# Minibinder replacements against a predicted ester cyclase

The target is a predicted ester cyclase from Halobacteria, possibly a single domain of it.

Target sequence: MSDTTMTDQKQIVQESEHEAWNEGNVDAYDEVYSTEYVLHSPLGDQELADVKETIEAVRAGNADFEFAIMDVVGEGNKVVLRYTMAGTNTGPSLLTEEPTGKSWEASGISIYRFEDGTIIEQWDNFDYLSVLQQLGQIPSDPTESSQ

Starting binder: KIPLSFKVIHIVIRAFRDNFGYNPSNFEKIETKVIKDFYKEVIEDSDDDFDDEEIEKLKKQAKTTVALLSQIFQ

A model of the two together, with the target as the first chain:
Amino acid sequence: MSDTTMTDQKQIVQESEHEAWNEGNVDAYDEVYSTEYVLHSPLGDQELADVKETIEAVRAGNADFEFAIMDVVGEGNKVVLRYTMAGTNTGPSLLTEEPTGKSWEASGISIYRFEDGTIIEQWDNFDYLSVLQQLGQIPSDPTESSQ
Amino acid sequence: KIPLSFKVIHIVIRAFRDNFGYNPSNFEKIETKVIKDFYKEVIEDSDDDFDDEEIEKLKKQAKTTVALLSQIFQ
């Protein structure tokens, strides 16, 4: 039994996400994502073109943007990625109409489904609430701050 | 410049923050306002032609975002 297919799947996810998010090379997705790819997110379904636009906008609005992979696990035709994203909101992007000048960091989990060697489906849950709170767009917990 | 999906999110956030606040009794009114602003600011003010499927996709995203934020403040 070969573990090479699972090793390749984990590598594809890690390398393509690093290339797109950290290096801005969204065209890296074209070699590994299906033309029928769909992303399911808390904010609705997206196509690959939408994902590329999002990456470009986030990077443009957060010059110090970083994407960090925390865990990669896999089973069968699925890879699960636990990650964090961080930035400083200095440009018009992400979740605000106006730059806030505030730094933010939040985590997420994605599941990638492979079919015929390419990623065809992805489920993502990113902590948008935490980002909106850190950027001052939504009230934080009503408990008083630690002072 | 910003993706349409984020422009939809901006409209939703503005409705909560600036127009109605985070009071659960306002959530139905928020959805109505968001849909009105979506048509005005995304569809009518765009130079792009949208077909019905694209419009419904973006409108569904707006409604989903309102619902998500409504859960947070229950």

None of these binders has been made or tested, so every structure and binding effect here is a prediction.

## p.Arg17Leu

What happens if leucine replaces Arg17 in the binder's first helix? The variant underperforms the starting design in silico. Arg17 hydrogen-bonds to the target's Gln137, which leucine's side chain cannot do, and no reliable pose emerges. This position may prefer a polar group, and the starting design remains the current lead.

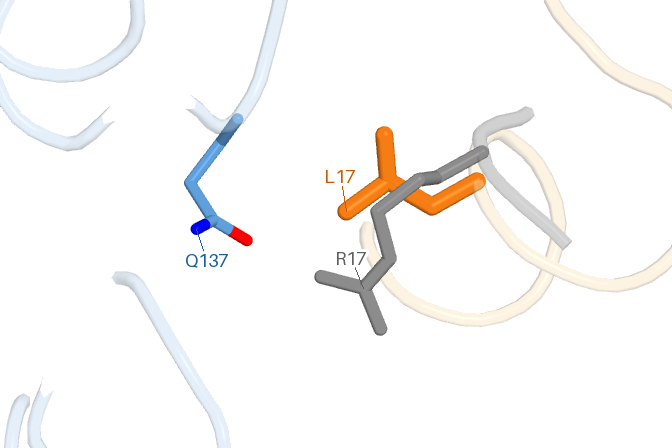
Binder replacement p.Arg17Leu near target Gln137, with the old side chain gray, the new one orange and target residues blue. The close-ups each come from a single predicted structure, whose polar contacts are dashed; the text follows the consensus of the predictions, so the two can differ.

## p.Phe6Ile + p.Gln61Val

How do branched aliphatic residues fare in the first and third helices? In silico, the pair underperforms the current lead. The binder's Phe6 rests against target Thr54, Leu94 and Leu95, while its Gln61 grazes target Leu43. The variant's placement is uncertain, and this comparison cannot separate the two replacements.

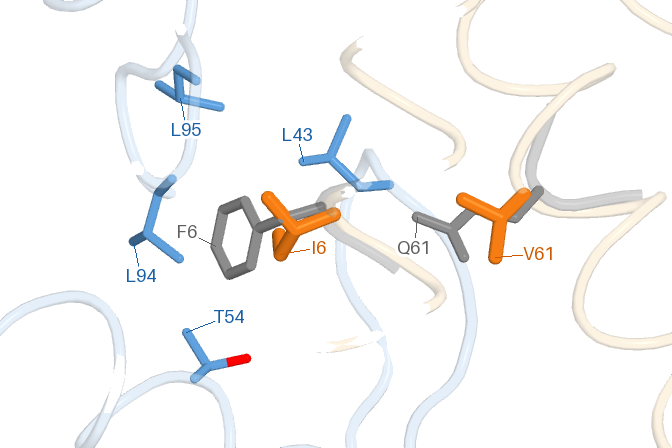
Replacements p.Phe6Ile + p.Gln61Val beside target Leu43, Thr54, Leu94 and Leu95.

## p.Ile13Tyr + p.Lys57Asn + p.Leu68Ile

What about tyrosine in the first helix, with asparagine and isoleucine in the third? They underperform in silico and are dropped. In the current lead, Ile13 packs against target Leu132, Lys57 forms a salt bridge with target Asp50, and Leu68 brushes target Pro42 and Leu43. Added bulk or lost charge could explain why the variant finds no dependable pose.

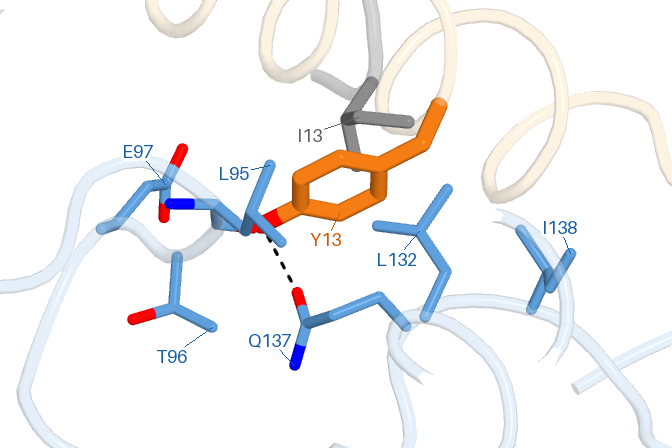
Replacement p.Ile13Tyr near target Leu95, Leu132 and Ile138.

## p.Ile2Tyr + p.Lys57His

Can the binder take tyrosine in its N-terminal loop and histidine in its third helix? This variant underperforms in silico, leaving the current lead in place. Binder Ile2 only skims target Pro92 and Ser93, so the likelier cost is Lys57's salt bridge to target Asp50, since histidine is shorter and mostly neutral. With no trustworthy pose, that remains conjecture.

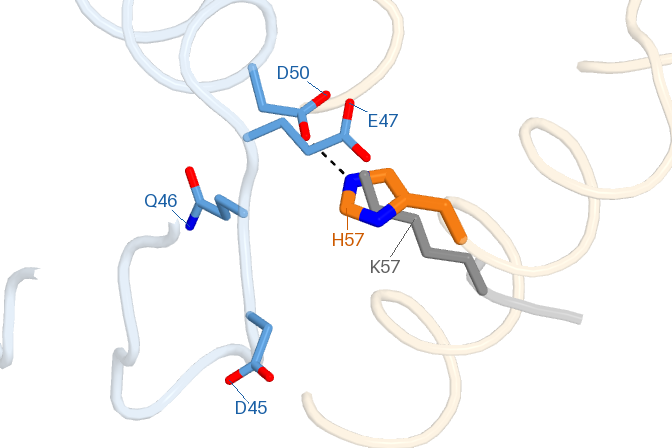
Replacement p.Lys57His near target Glu47 and Asp50.

## p.Tyr22Arg + p.Leu69Arg

How do arginines do in a binder loop and the third helix? Together they underperform in silico and are set aside. Binder Tyr22 hydrogen-bonds to the backbone of target Gln137 and lies against Ile138 and Pro139, while binder Leu69 lightly touches target Leu132 and Ile138. The variant's pose is unresolved, perhaps because charges suit these nonpolar neighbors poorly.

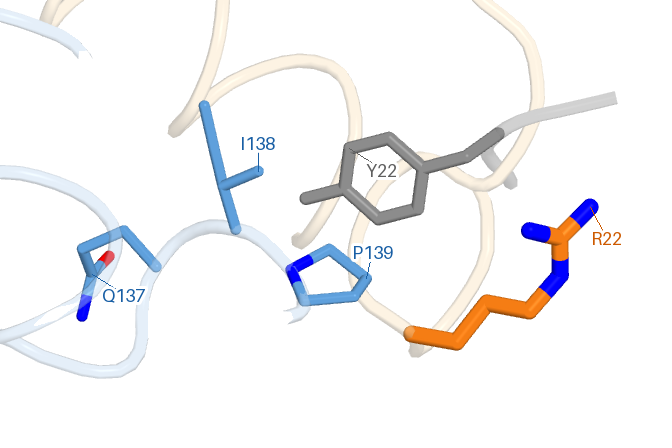
Replacement p.Tyr22Arg, overlaid on the earlier design's pose, near target Gln137, Ile138 and Pro139.

## p.Phe6Ile

What does isoleucine at binder position 6 do alone? It outperforms the starting design in silico by a wide margin and becomes the current lead.

Ile6 keeps target Leu94 but gives up Thr54 and Leu95. Binder Ile9 shifts from target Leu43 and Leu95 to Leu94, binder Ile13 gains target Leu95, and binder Arg17 now packs against target Gln137. Binder Pro3 leaves target Ala57. Removing the ring plausibly lets the first helix settle better against the target's leucine-bearing loop. The earlier pairing's poor showing now points to Val61, at least in that combination.

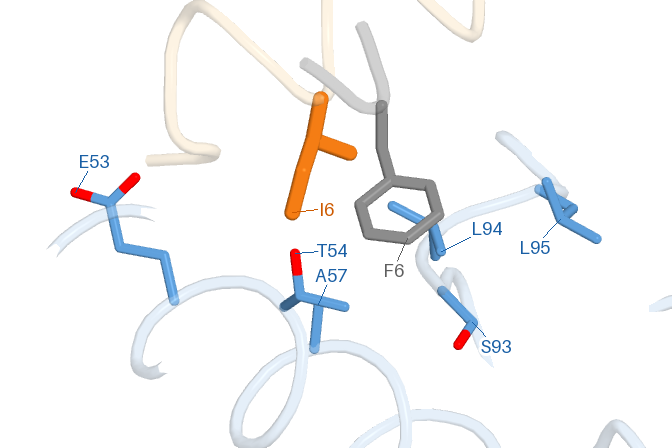
Replacement p.Phe6Ile beside target Thr54, Leu94 and Leu95.

## p.Lys57Ala + p.Thr64Ile + p.Leu68Met

What if the third helix becomes more hydrophobic? The variant underperforms heavily in silico and is discarded. In the current lead, Lys57 pairs with target Asp50, Thr64 meets target Leu43 and Gly44, and Leu68 sits against target Pro42, Tyr128 and Leu129. Alanine cannot keep the salt bridge, but all three sites change and no clear pose survives, so the cause stays open.

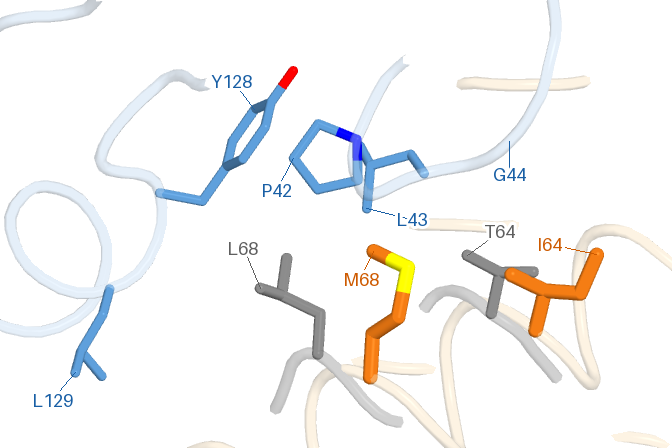
Replacements p.Thr64Ile + p.Leu68Met among target Pro42, Leu43, Gly44, Tyr128 and Leu129.

## p.Ile6Leu + p.His10Phe + p.Arg14Lys

How does the first helix respond to three similarly sized substitutes? They underperform the current lead sharply in silico and are not kept. Binder Ile6 contacts target Leu94, and binder Arg14 forms a salt bridge with target Glu97. Binder His10 hydrogen-bonds to the backbone of target Ser93 and Leu94 and packs against Thr96 and Glu97. Phenylalanine cannot make those hydrogen bonds, one possible reason the variant cannot be placed reliably.

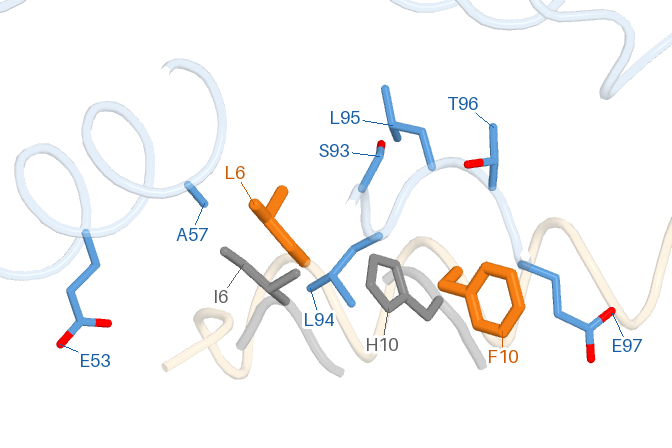
Replacements p.Ile6Leu + p.His10Phe beside target Ser93, Leu94, Thr96 and Glu97.

## p.Lys60Arg + p.Gln61Asn

Do two conservative replacements in the third helix matter? The pair outperforms the current lead in silico and takes its place. Neither lysine nor arginine at binder position 60 holds a lasting target contact. Where binder Gln61 grazed target Leu43, Asn61 packs against Gly44 and hydrogen-bonds to the backbone of Asp45. Binder Ser5 also gains a hydrogen bond to target Glu53. The shorter amide may suit this loop's backbone, though it is not tested alone.

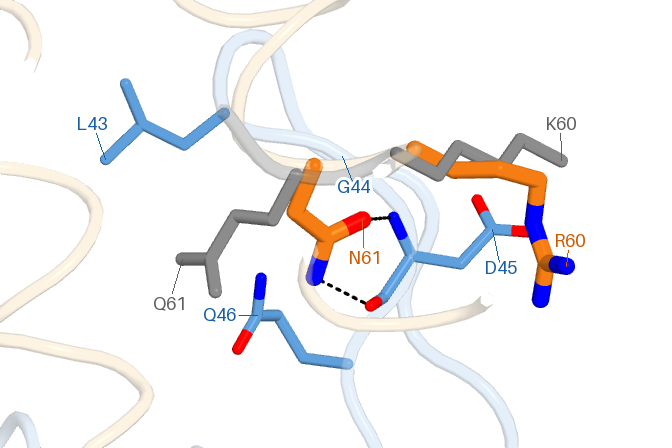
Replacements p.Lys60Arg + p.Gln61Asn near target Leu43, Gly44 and Asp45.

## p.Ile13Val + p.Arg17His + p.Tyr22Pro

What comes of smaller side chains in the first helix and the following loop? This variant outperforms in silico, and all three replacements join the current lead.

Binder Val13 keeps target Leu132 but loses Leu95. Binder His17 packs against target Gln137 without arginine's hydrogen bond. Binder Pro22 abandons tyrosine's contacts with target Gln137, Ile138 and Pro139, merely brushing Pro142 and Ser145. Meanwhile, binder Ile9 regains target Leu95 and binder Phe16 reaches target Ile138, although binder Leu68 loses target Leu129. Less bulk may let neighbors fit better, but no single replacement can be credited.

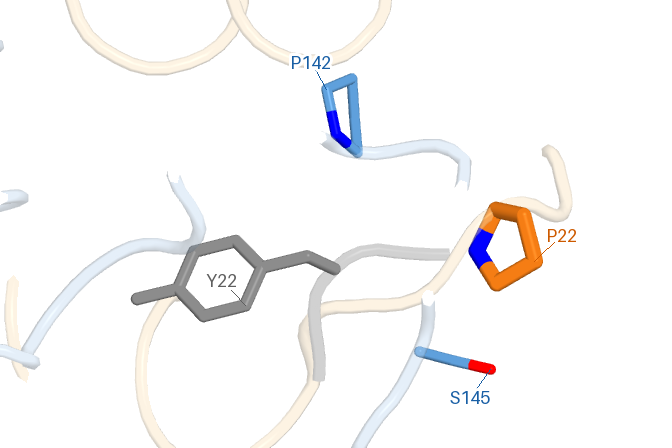
Replacement p.Tyr22Pro near target Pro142 and Ser145, with the old binder overlaid on the new pose.

## p.Ser5Phe + p.Val13Ile

And larger hydrophobic residues in the first helix? These underperform in silico, so Ser5 and Val13 stay. Binder Phe5 trades serine's hydrogen bond with target Glu53 for packing against Asp50, Glu53 and Thr54, polar company for a nonpolar ring. Binder Ile13 adds target Leu95 to Leu132, and binder Leu68 recovers target Leu129. However, binder Ile9 loses target Leu95 and binder Phe16 loses target Ile138. Either replacement could be responsible.

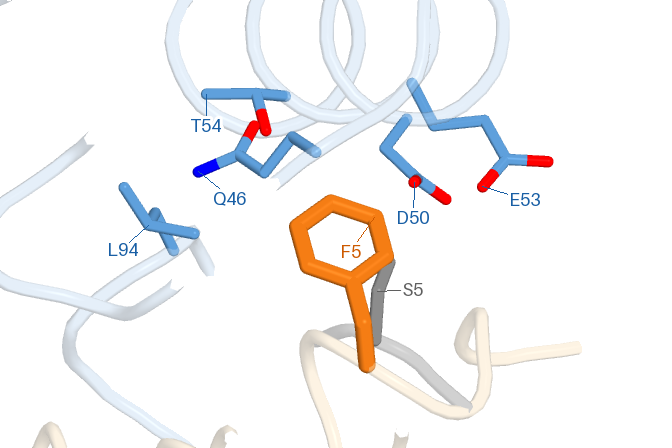
Replacement p.Ser5Phe beside target Asp50, Glu53 and Thr54.

## p.His17Arg

What does restoring arginine to the first helix do? The variant matches the current lead in silico, more or less, and His17 stays. Binder Arg17 hydrogen-bonds to target Gln137, where histidine packs against it. Either seems adequate, which suggests that the earlier three-way gain owes more to Val13, Pro22 or both.

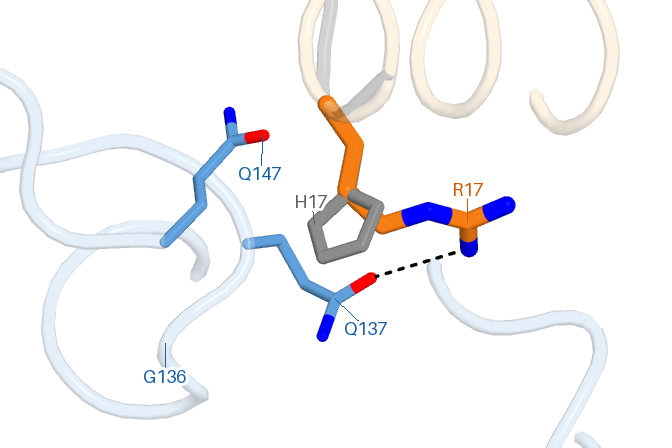
Replacement p.His17Arg near target Gly136 and Gln137.

## p.Thr64Ser

Does Thr64 in the binder's third helix need its methyl group? Serine performs about equally in silico and is not adopted. It retains target Leu43 but loses Gly44, and binder Thr65 loses its hydrogen bond to the target's Leu43 backbone. Binder Leu69 gains target Ile138, perhaps compensating.

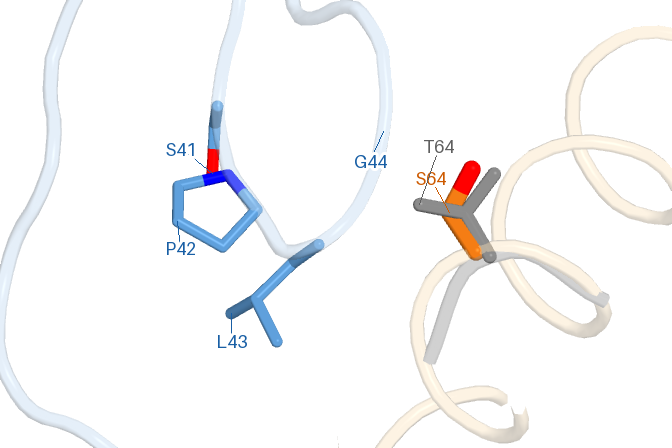
Replacement p.Thr64Ser beside target Leu43 and Gly44.

## p.Ile9Val + p.Thr64Ser

What if that serine comes with valine in the first helix? The outcome in silico is roughly a tie, and the current lead stands. Binder Val9 keeps target Leu94 and Leu95 but, unlike isoleucine, misses Leu43. Target Gly44's contact with binder position 64 again disappears, as does binder Thr65's hydrogen bond. Both sites apparently tolerate trimming.

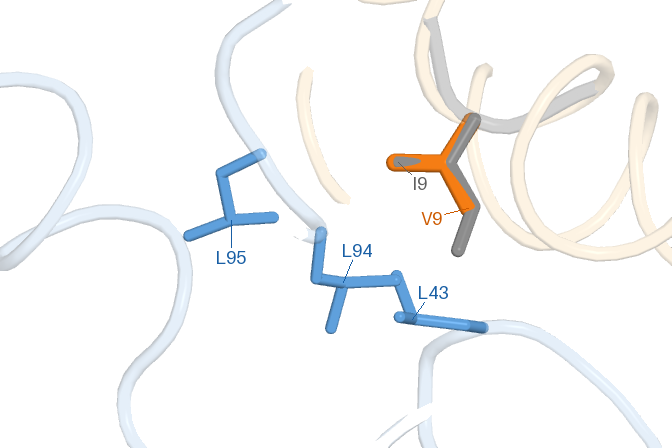
Replacement p.Ile9Val among target Leu43, Leu94 and Leu95.

## p.Pro3Ser + p.Phe16Val + p.His17Tyr

How does serine in the N-terminal loop combine with valine and tyrosine in the first helix? The combination greatly underperforms in silico and is dropped. In the current lead, Pro3, Phe16 and His17 rest against target Glu53, Ile138 and Gln137, respectively. Valine may fall short of Ile138, or serine may loosen the loop, but the pose is too uncertain to tell.

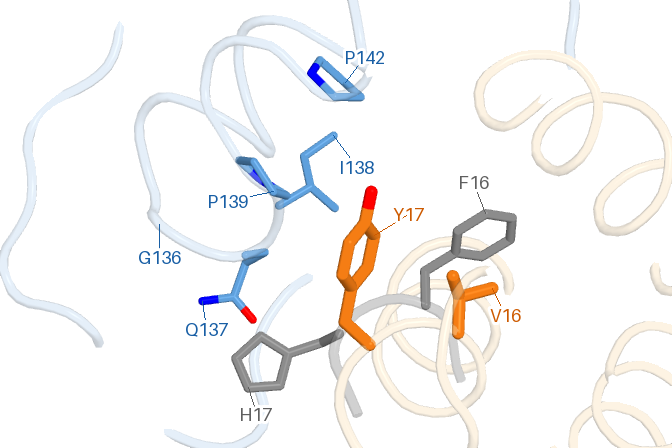
Replacements p.Phe16Val + p.His17Tyr near target Gln137, Ile138 and Pro139.

## p.Ile6Phe + p.His17Gln

What happens when phenylalanine returns to the first helix alongside glutamine? In silico, the variant underperforms by a large margin and is not kept. Binder Ile6 touches target Glu53 and Leu94, whereas Phe6 spreads across Thr54, Ala57, Ser93 and Leu94. Binder Gln17 swaps histidine's packing for hydrogen bonds to target Gln137, including its backbone, and binder His10 gains one to the target's Thr96 backbone. Yet binder Ser5 loses its bond to target Glu53, and binder Phe16 leaves target Ile138. Given the earlier single replacement at position 6, the ring is the likelier cause.

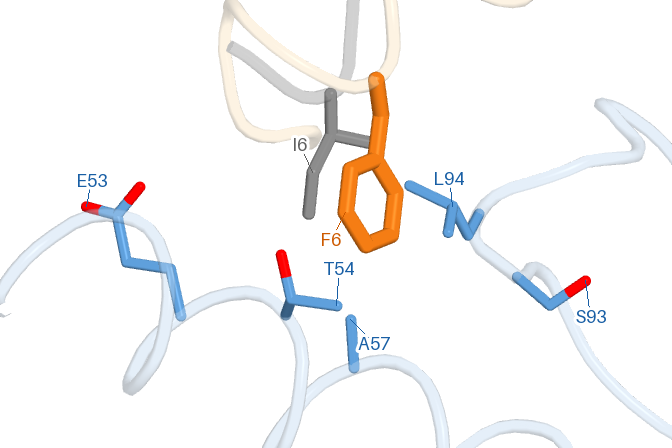
Replacement p.Ile6Phe beside target Glu53, Thr54, Ala57, Ser93 and Leu94.

## What this target wants from a binder

The best design carries p.Phe6Ile + p.Ile13Val + p.Arg17His + p.Tyr22Pro + p.Lys60Arg + p.Gln61Asn. It far outperforms the starting design in silico, with a confidently predicted interface.

Final binder: KIPLSIKVIHIVVRAFHDNFGPNPSNFEKIETKVIKDFYKEVIEDSDDDFDDEEIEKLKRNAKTTVALLSQIFQ

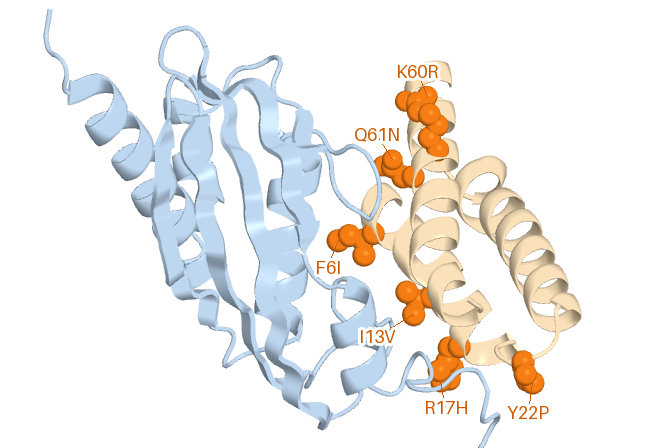
The whole final complex, with the target pale blue, the binder pale orange and side chains that differ from the start as orange spheres.

In the binder's first helix, the predictions favor compact hydrophobic residues: Ile6 against target Leu94, isoleucine or valine at position 9 against target Leu94 and Leu95, and Val13 against target Leu132. Binder Phe16 covers target Ile138. The favored design surrounds these with polar partners: Ser5 for target Glu53, His10 for the target's Ser93 and Leu94 backbone, Arg14 for target Glu97, and histidine or arginine at position 17 for target Gln137.

In the third helix, it keeps positive Lys57 opposite target Asp50, and short polar residues (Asn61, threonine or serine at 64, and Thr65) along the target loop from Leu43 to Asp45. Binder Leu68, Leu69 and Ile72 supply nonpolar packing around target Tyr128, Leu129 and Leu132.

The predictions most directly disfavor phenylalanine at binder position 6, leucine at 17 and, alongside Ile6, valine at 61. Removing Lys57's charge, replacing His10 with a nonpolar ring or enlarging positions 5 and 13 also looks costly, though that evidence comes only from combined replacements.